# Replacements in a nanobody against a four helix bundle protein

The target is a four helix bundle protein from Cyanophyceae, possibly a single domain of it: MRSGTSIGANVEEAQNAESKPDFIHKMSISLKEARETNYWLKILIATEKQLEPRLVPLLNESNELISILHAIIKNSKAKN

The starting binder is a nanobody, numbered sequentially along its chain: QVQLQQSGGGLVQAGGSLRLSCAASGRSSSLGSVGWFRQAPGKEREFVGGIIRSGRVATYADSVRGRFTISRDDAKATVYLQMNSLKPEDTAVYYCATARGYGPYPFGGDNAIWGQGTQVTVSS

Here is the predicted structure of the unmutated complex.
């Protein structure tokens, strides 16, 4: 599953952005990926109950990623 | 039930460094994701950066990228904001906040627990 590692790599790439629009764009991609990961984890937990103890920590992390990515994108847009 | 205790502020000359700390207190306290905010006089509070519970992902506002670093020490339930290459425009009261639980709620507002604030003053 392409979850926290992929999202973290995209966040790191965004930290090297050359402009504010590029930064916002790259962070928005990371947010989209975090939301998609969150959605698929909810589906897996609902359909594969034996996996729930292993998947809940990942779901929690995806929620945290959504929170910080949303906050930084909002902050970046407010400064435009 | 969680309380956040902040420390590490003060007066520093431009170009200098400071490290702020944000520690959870209490026996049952755990520190989830943490956001750092700052508020200069007459301005709205702004998000400076944040770090998730695992520490694997941190992000930073454009104005502080490359100068500020967030880290955590889970054994001490503490998050740090290392501020390097400080500028007079970094002068503000700095706040840490943690979100309740693991929901996708943004930092700030009714779902956040806030530290008491730490003054940082950068002289030119």
């Amino acid at each position: 599953m392409r979850s926290g590692t992929s999202i973290g790599a995209n966040v790191e790439e965004a930290q090297n952005a050359e402009s504010k629009p590029d930064f916002i764009h790259k962070m928005s991609i990371s947010l989209k990926e975090a939301r998609e990961t969150n959605y698929w984890l909810k589906i897996l937990i609902a359909t594969e109950k034996q996996l729930e103890p292993r998947l809940v920590p990942l779901l929690n992390e995806s929620n945290e990623l959504i929170s910080i990515l949303h906050a930084i994108i909002k902050n970046s847009k407010a400064k435009n | 039930q969680v309380q956040l205790q902040q420390s590490g502020g003060g007066l520093v000359q431009a170009g200098g460094s400071l490290r702020l700390s944000c520690a959870a207190s209490g026996r049952s306290s755990s520190l989830g994701s943490v956001g750092w905010f700052r508020q200069a006089p007459g301005k709205e509070r702004e998000f400076v950066g944040g770090i998730i519970r695992s520490g694997r992902v941190a992000t930073y506002a454009d104005s502080v990228r490359g100068r500020f670093t967030i880290s955590r020490d889970d054994a001490k339930a503490t998050v740090y904001l290392q501020m390097n290459s400080l500028k007079p425009e970094d002068t503000a009261v700095y706040y840490c906040a943690t979100a309740r639980g693991y929901g996708p709620y943004p930092f700030g507002g009714d779902n956040a627990i806030w530290g008491q604030g730490t003054q940082v003053t950068v002289s030119s």

All structures and binding effects here are model predictions, so experiments might show something different.

## R53->I and P106->F

What happens when the binder takes R53->I in CDR2 and P106->F in CDR3? The candidate ranks far lower than the starting design, which remains the baseline.

In the baseline, R53 makes a backbone hydrogen bond with target E64, and P106 only grazes target S67 and H70. The candidate cannot be placed reliably on the target. Losing proline's rigidity or arginine's charge could matter, but the two effects cannot be separated.

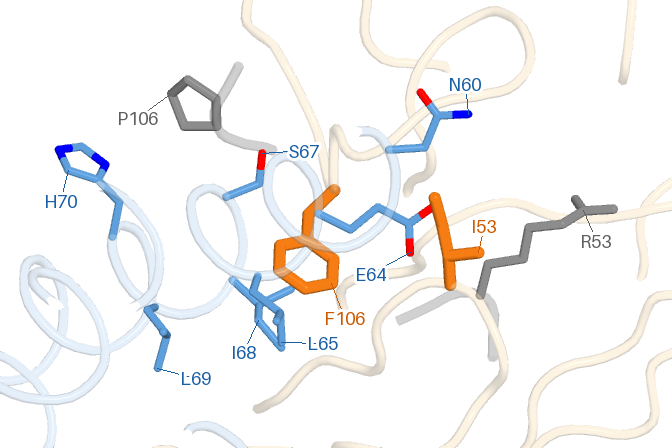
P106->F and R53->I on the earlier pose near target E64, S67 and H70, with old side chains gray, new ones orange and target residues blue. Each close-up shows one of several predicted models, with close polar atoms joined by dashes; the text follows the consensus of the predictions, so the two can differ.

## T59->F and Y102->L

How does the binder fare with T59->F in CDR2 and Y102->L in CDR3? The pair is predicted to diminish binding greatly.

The model finds no convincing arrangement. Baseline T59 hydrogen-bonds to target Q15 and touches I68 and I72, while binder Y102 rests on target N60 and makes a backbone hydrogen bond with N63. Either replacement could be responsible.

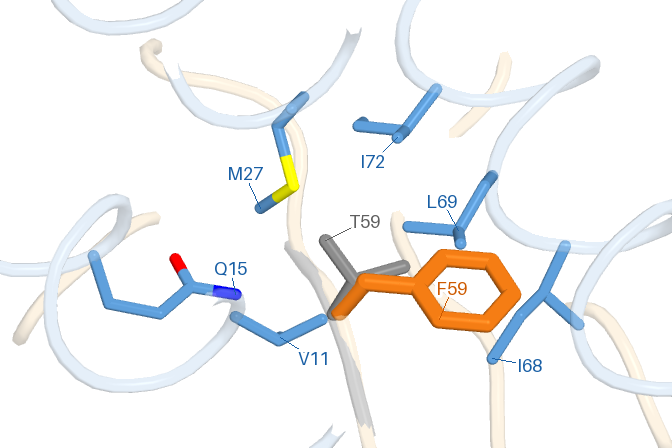
T59->F on the earlier pose, near target Q15, I68 and I72.

## P104->R

What does P104->R do in CDR3? This candidate ranks lower.

Proline sits against target N63 and I66, whereas arginine only brushes target H70. Binder T59 also loses touch with target I72. A compact ring that stiffens the loop seems to suit this spot better than a long, flexible, charged chain.

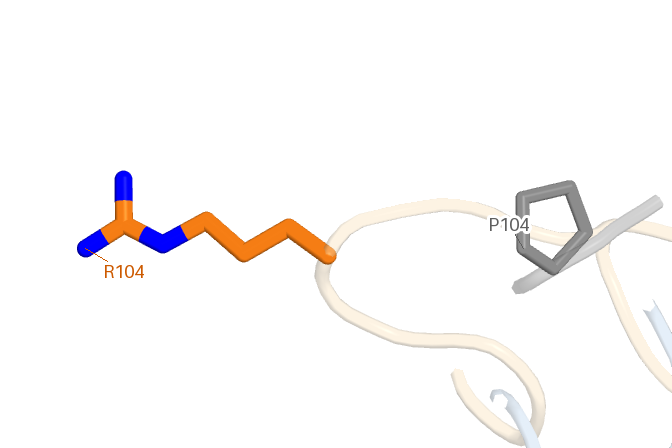
P104->R, with the old binder laid onto the new pose and no target residue close enough to draw.

## I52->M

What follows from I52->M, an exchange of hydrophobic residues in CDR2? It is predicted to destabilize the complex severely.

Isoleucine nestles against target E61, E64, L65 and I68, but with methionine no trustworthy pose emerges. Methionine is longer and unbranched, so shape may count here as well as hydrophobicity.

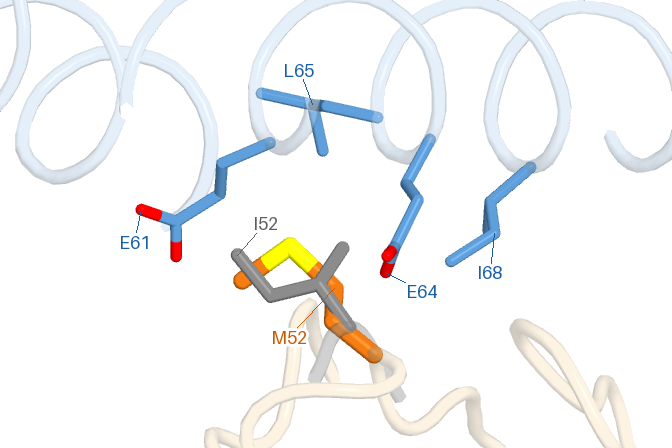
I52->M beside target E61, E64, L65 and I68.

## T59->I

How about T59->I on its own? The replacement is predicted to boost binding, and this candidate becomes the baseline.

Isoleucine gives up threonine's hydrogen bond to target Q15, keeps the contacts with I68 and I72, and adds V11, M27 and L69. These target residues form a hydrophobic patch, and covering it probably repays the lost bond.

Elsewhere, binder F47, D62 and R65 gain contacts with target I68, F23 and A17, respectively. Binder I52 lets go of target I68, and binder V57 of target V11.

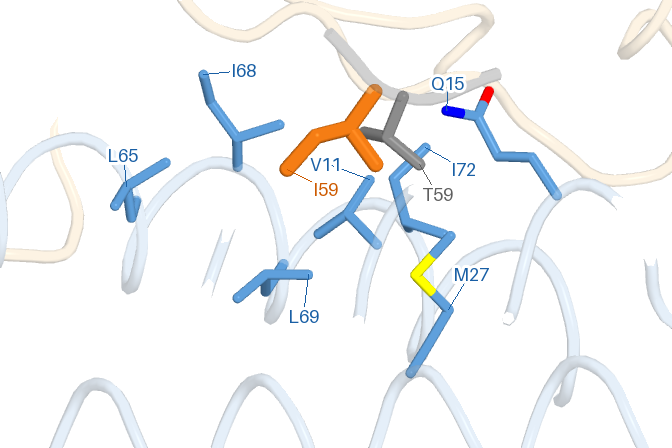
T59->I among target V11, Q15, M27, I68, L69 and I72.

## I51->Y and I59->Q

Where do I51->Y and I59->Q, both in CDR2, leave the design? It ranks far below the baseline.

No dependable pose is found. Glutamine would put a polar amide into the hydrophobic patch that binder I59 covers. Tyrosine adds bulk at position 51, which had only faint contact with target I68. Both are plausible causes, and neither is isolated.

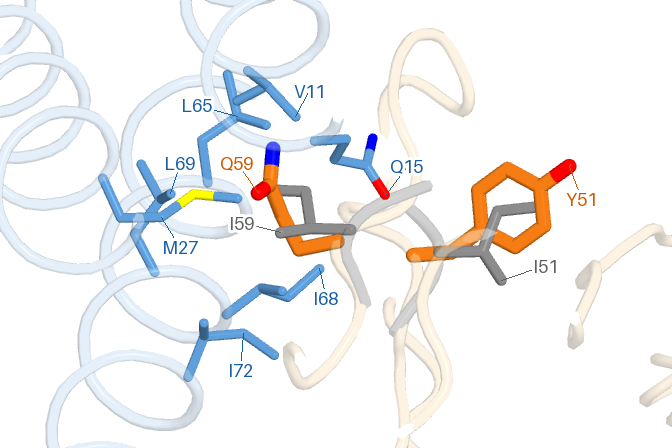
I59->Q and I51->Y on the earlier pose, near target V11, M27, I68, L69 and I72.

## R56->G

What is the effect of R56->G in CDR2? Predicted binding is greatly diminished.

Arginine forms a salt bridge with target E61, and with glycine the model cannot settle on a pose. Glycine both removes the charge and loosens the backbone, and either could unsettle the loop.

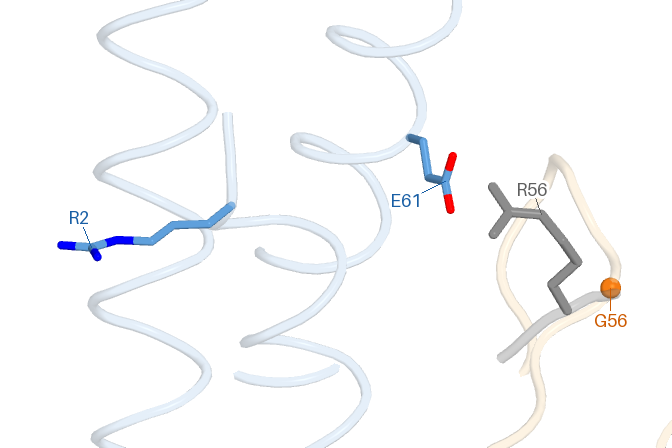
R56->G near target R2 and E61.

## V57->I and A99->L

What comes of V57->I in CDR2 together with A99->L in CDR3? The candidate ranks higher, and both replacements enter the baseline.

Isoleucine keeps valine's contact with target L65 and reaches G8, where the lack of a side chain leaves room on the helix. Leucine skims target S67, whereas alanine had no consistent contact. Binder Y60 also gains a backbone hydrogen bond with target Q15. Fuller packing may explain the gain, but the credit belongs to the pair.

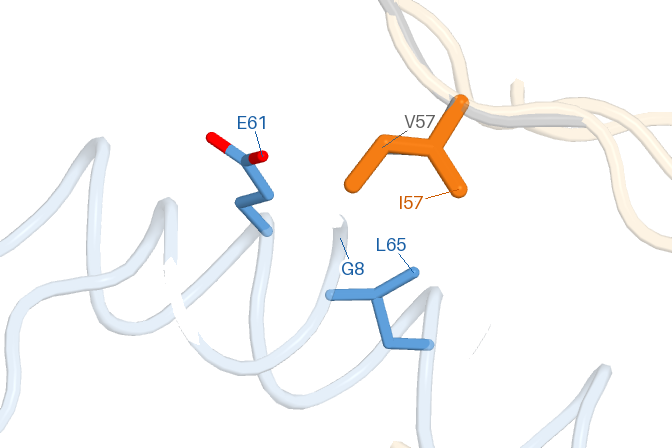
V57->I beside target G8, E61 and L65.

## I52->K

How does the complex respond to I52->K? The model predicts strong destabilization.

Isoleucine lies against target E61, E64 and L65. Lysine might seem a natural partner for the glutamates, yet it yields no credible pose. Like methionine, it is long and unbranched, which suggests that fit matters more here than complementary charge.

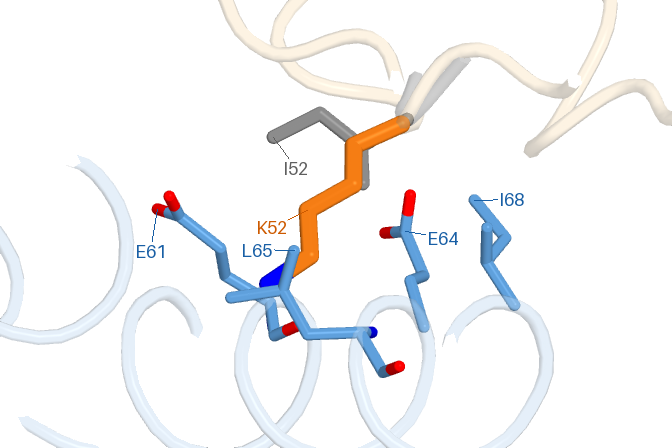
I52->K on the earlier pose, beside target E61, E64, L65 and I68.

## S33->N

What does S33->N do in CDR1? It ranks far lower than the baseline.

Serine sits against target E64, and the asparagine candidate has no reliable placement. Both side chains are polar, so the larger amide may simply lack room.

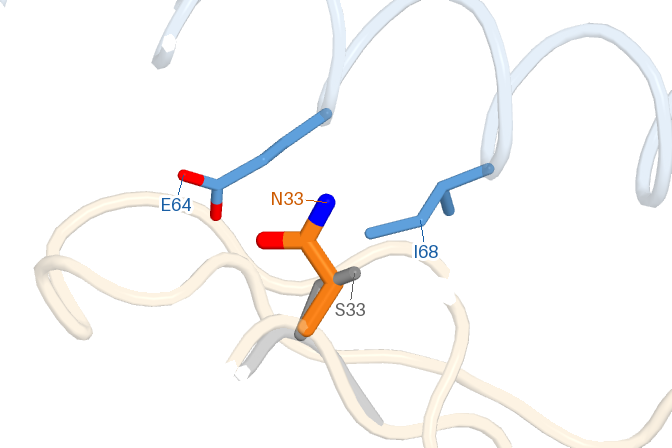
S33->N on the earlier pose, near target E64 and I68.

## A58->I

And A58->I, in CDR2? This replacement is predicted to diminish binding.

Alanine scarcely meets target Q15. With isoleucine, a backbone hydrogen bond to Q15 appears, and binder S33 gains a hydrogen bond to target E64. However, binder F47, I59 and D62 lose their contacts with target I68, M27 and F23, respectively. The new bonds apparently do not make up for the lost packing.

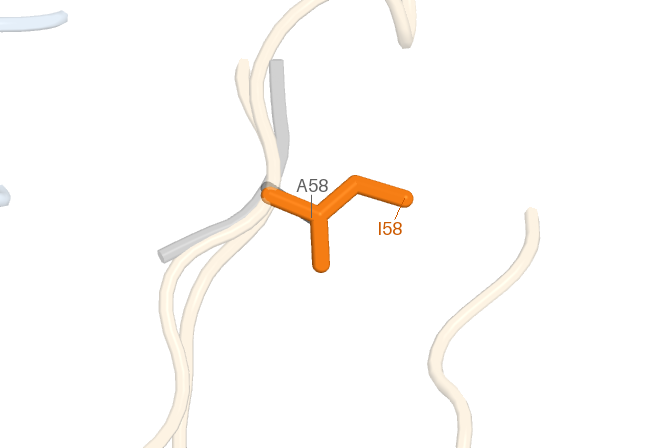
A58->I, with no target residue close enough to draw.

## L99->Y

What changes with L99->Y in CDR3? The complex is predicted to be much less stable.

Leucine's light touch on target S67 disappears, and tyrosine finds no lasting partner. Binder Y102 loses its backbone hydrogen bond with target N63, and binder P104 loses contact with target I66. The ring may displace CDR3 in a way that the smaller alanine and leucine do not.

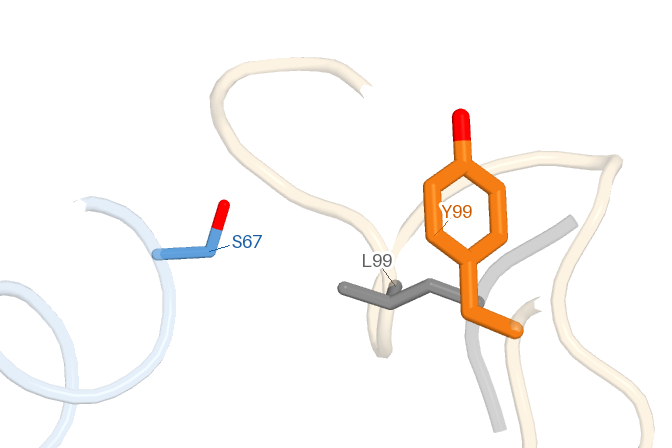
L99->Y near target S67.

## G50->D and F107->M

How do G50->D in CDR2 and F107->M in CDR3 work out? Together they rank far lower.

In the baseline, G50 just reaches target I68, and F107 leans on target S67 and I68. The candidate's pose is too uncertain to interpret. Aspartate would bring charge near a hydrophobic residue and methionine would remove a broad ring, but their shares in the result are unknown.

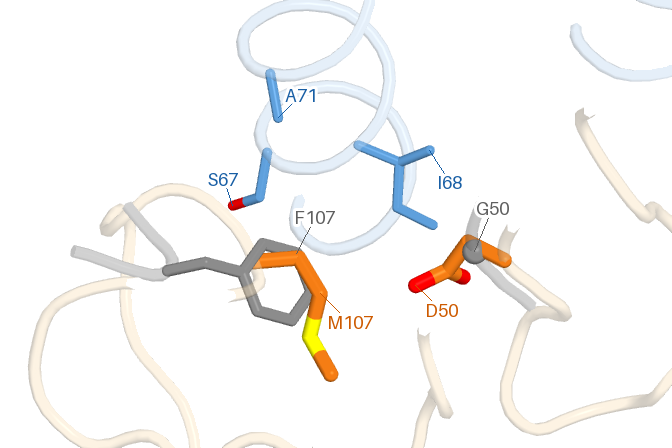
F107->M and G50->D near target S67, I68 and A71.

## I59->T

What does I59->T do in the present baseline? It is predicted to destabilize the complex.

Threonine regains its hydrogen bond to target Q15 but gives up isoleucine's packing against target V11, M27, I68, L69 and I72. Binder Y60 loses its backbone bond with target Q15, and binder F107 its contact with target I68. Made in either direction, this exchange favors hydrophobic coverage.

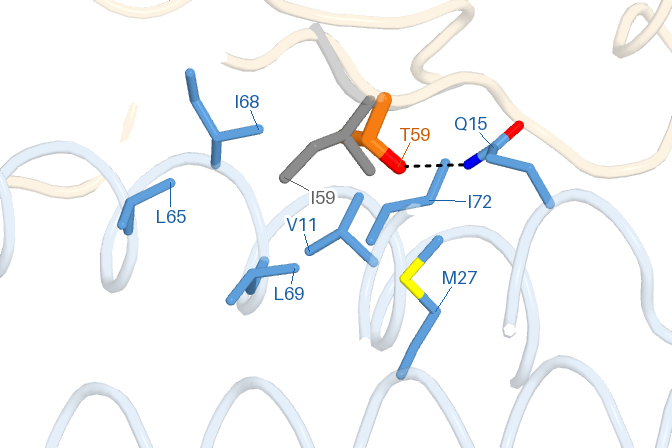
I59->T among target V11, Q15, M27, I68, L69 and I72.

## I52->T

What about I52->T? The candidate ranks about level with the baseline, which keeps isoleucine.

Threonine retains the contact with target L65 but not those with E61 and E64, while binder S54 gains a hydrogen bond to target E61. Unlike methionine and lysine, threonine branches at its first side-chain carbon, as isoleucine does. That shared shape, perhaps helped by the new bond, may explain the tolerance.

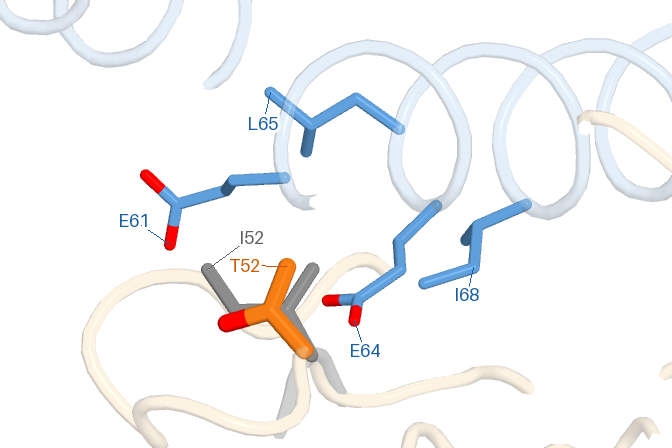
I52->T beside target E61, E64, L65 and I68.

## I52->A

Where does I52->A land? It ranks lower than the baseline.

Alanine only grazes target E61, E64, L65 and I68, the first three of which isoleucine meets firmly. Binder S54 again bonds to target E61, but binder Y60 loses its backbone bond with target Q15. Alanine seems to underfill the site, which costs less than the long side chains do.

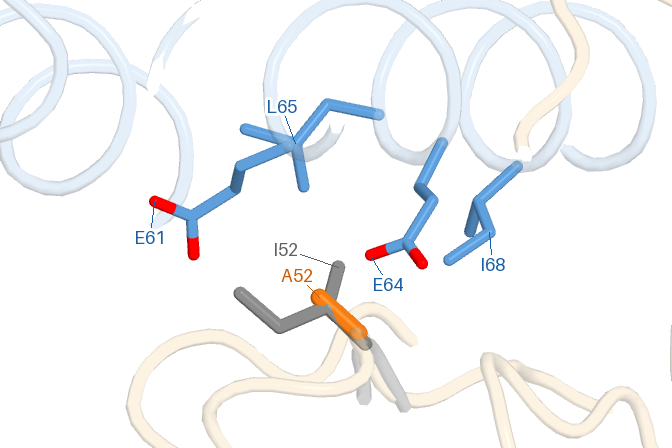
I52->A beside target E61, E64, L65 and I68.

## I57->Y

What results from I57->Y in CDR2? Predicted binding is essentially unchanged, and isoleucine stays.

Tyrosine preserves the contacts with target G8 and L65 and adds a hydrogen bond to the backbone of target G4. There appears to be room for a ring, though the contacts do not explain why the extra bond brings no gain.

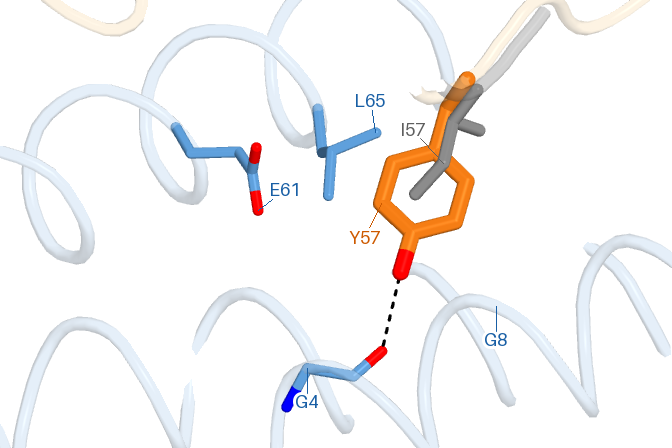
I57->Y near target G4, G8, E61 and L65.

## What the predictions favor

The best design carries V57->I, T59->I and A99->L. It ranks far higher than the start, and its modelled interface is moderately confident.

Its sequence is: QVQLQQSGGGLVQAGGSLRLSCAASGRSSSLGSVGWFRQAPGKEREFVGGIIRSGRIAIYADSVRGRFTISRDDAKATVYLQMNSLKPEDTAVYYCATLRGYGPYPFGGDNAIWGQGTQVTVSS

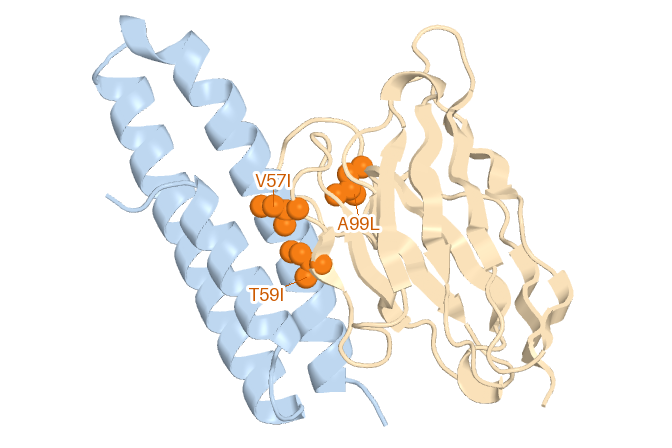
The final complex, with the target pale blue, the binder pale orange and side chains that differ from the start as orange spheres.

The predictions favor covering the target's hydrophobic patch of V11, M27, I68, L69 and I72, with isoleucine preferred to threonine at binder position 59. Beside it, binder position 57 accepts isoleucine or tyrosine against target G8 and L65. Binder position 52 suits a compact, branched side chain, either isoleucine or threonine. At the target's acidic E61 and E64, the model favors keeping the binder's R56 salt bridge and small S33. In CDR3, it prefers P104 to arginine against target N63 and I66.

Other binder residues contribute, although none is replaced alone. F47 and F107 flank target I68, and E46 pairs with target K79. Y60, D62 and R65 cover the region around target Q15 and F23, while R53, Y102 and Y105 make backbone hydrogen bonds along the target's helix.

The predictions argue against long, unbranched residues or alanine at binder position 52, and against extra bulk such as asparagine at 33, isoleucine at 58 or tyrosine at 99. They also disfavor gaining a hydrogen bond at the cost of packing on the target's hydrophobic patch.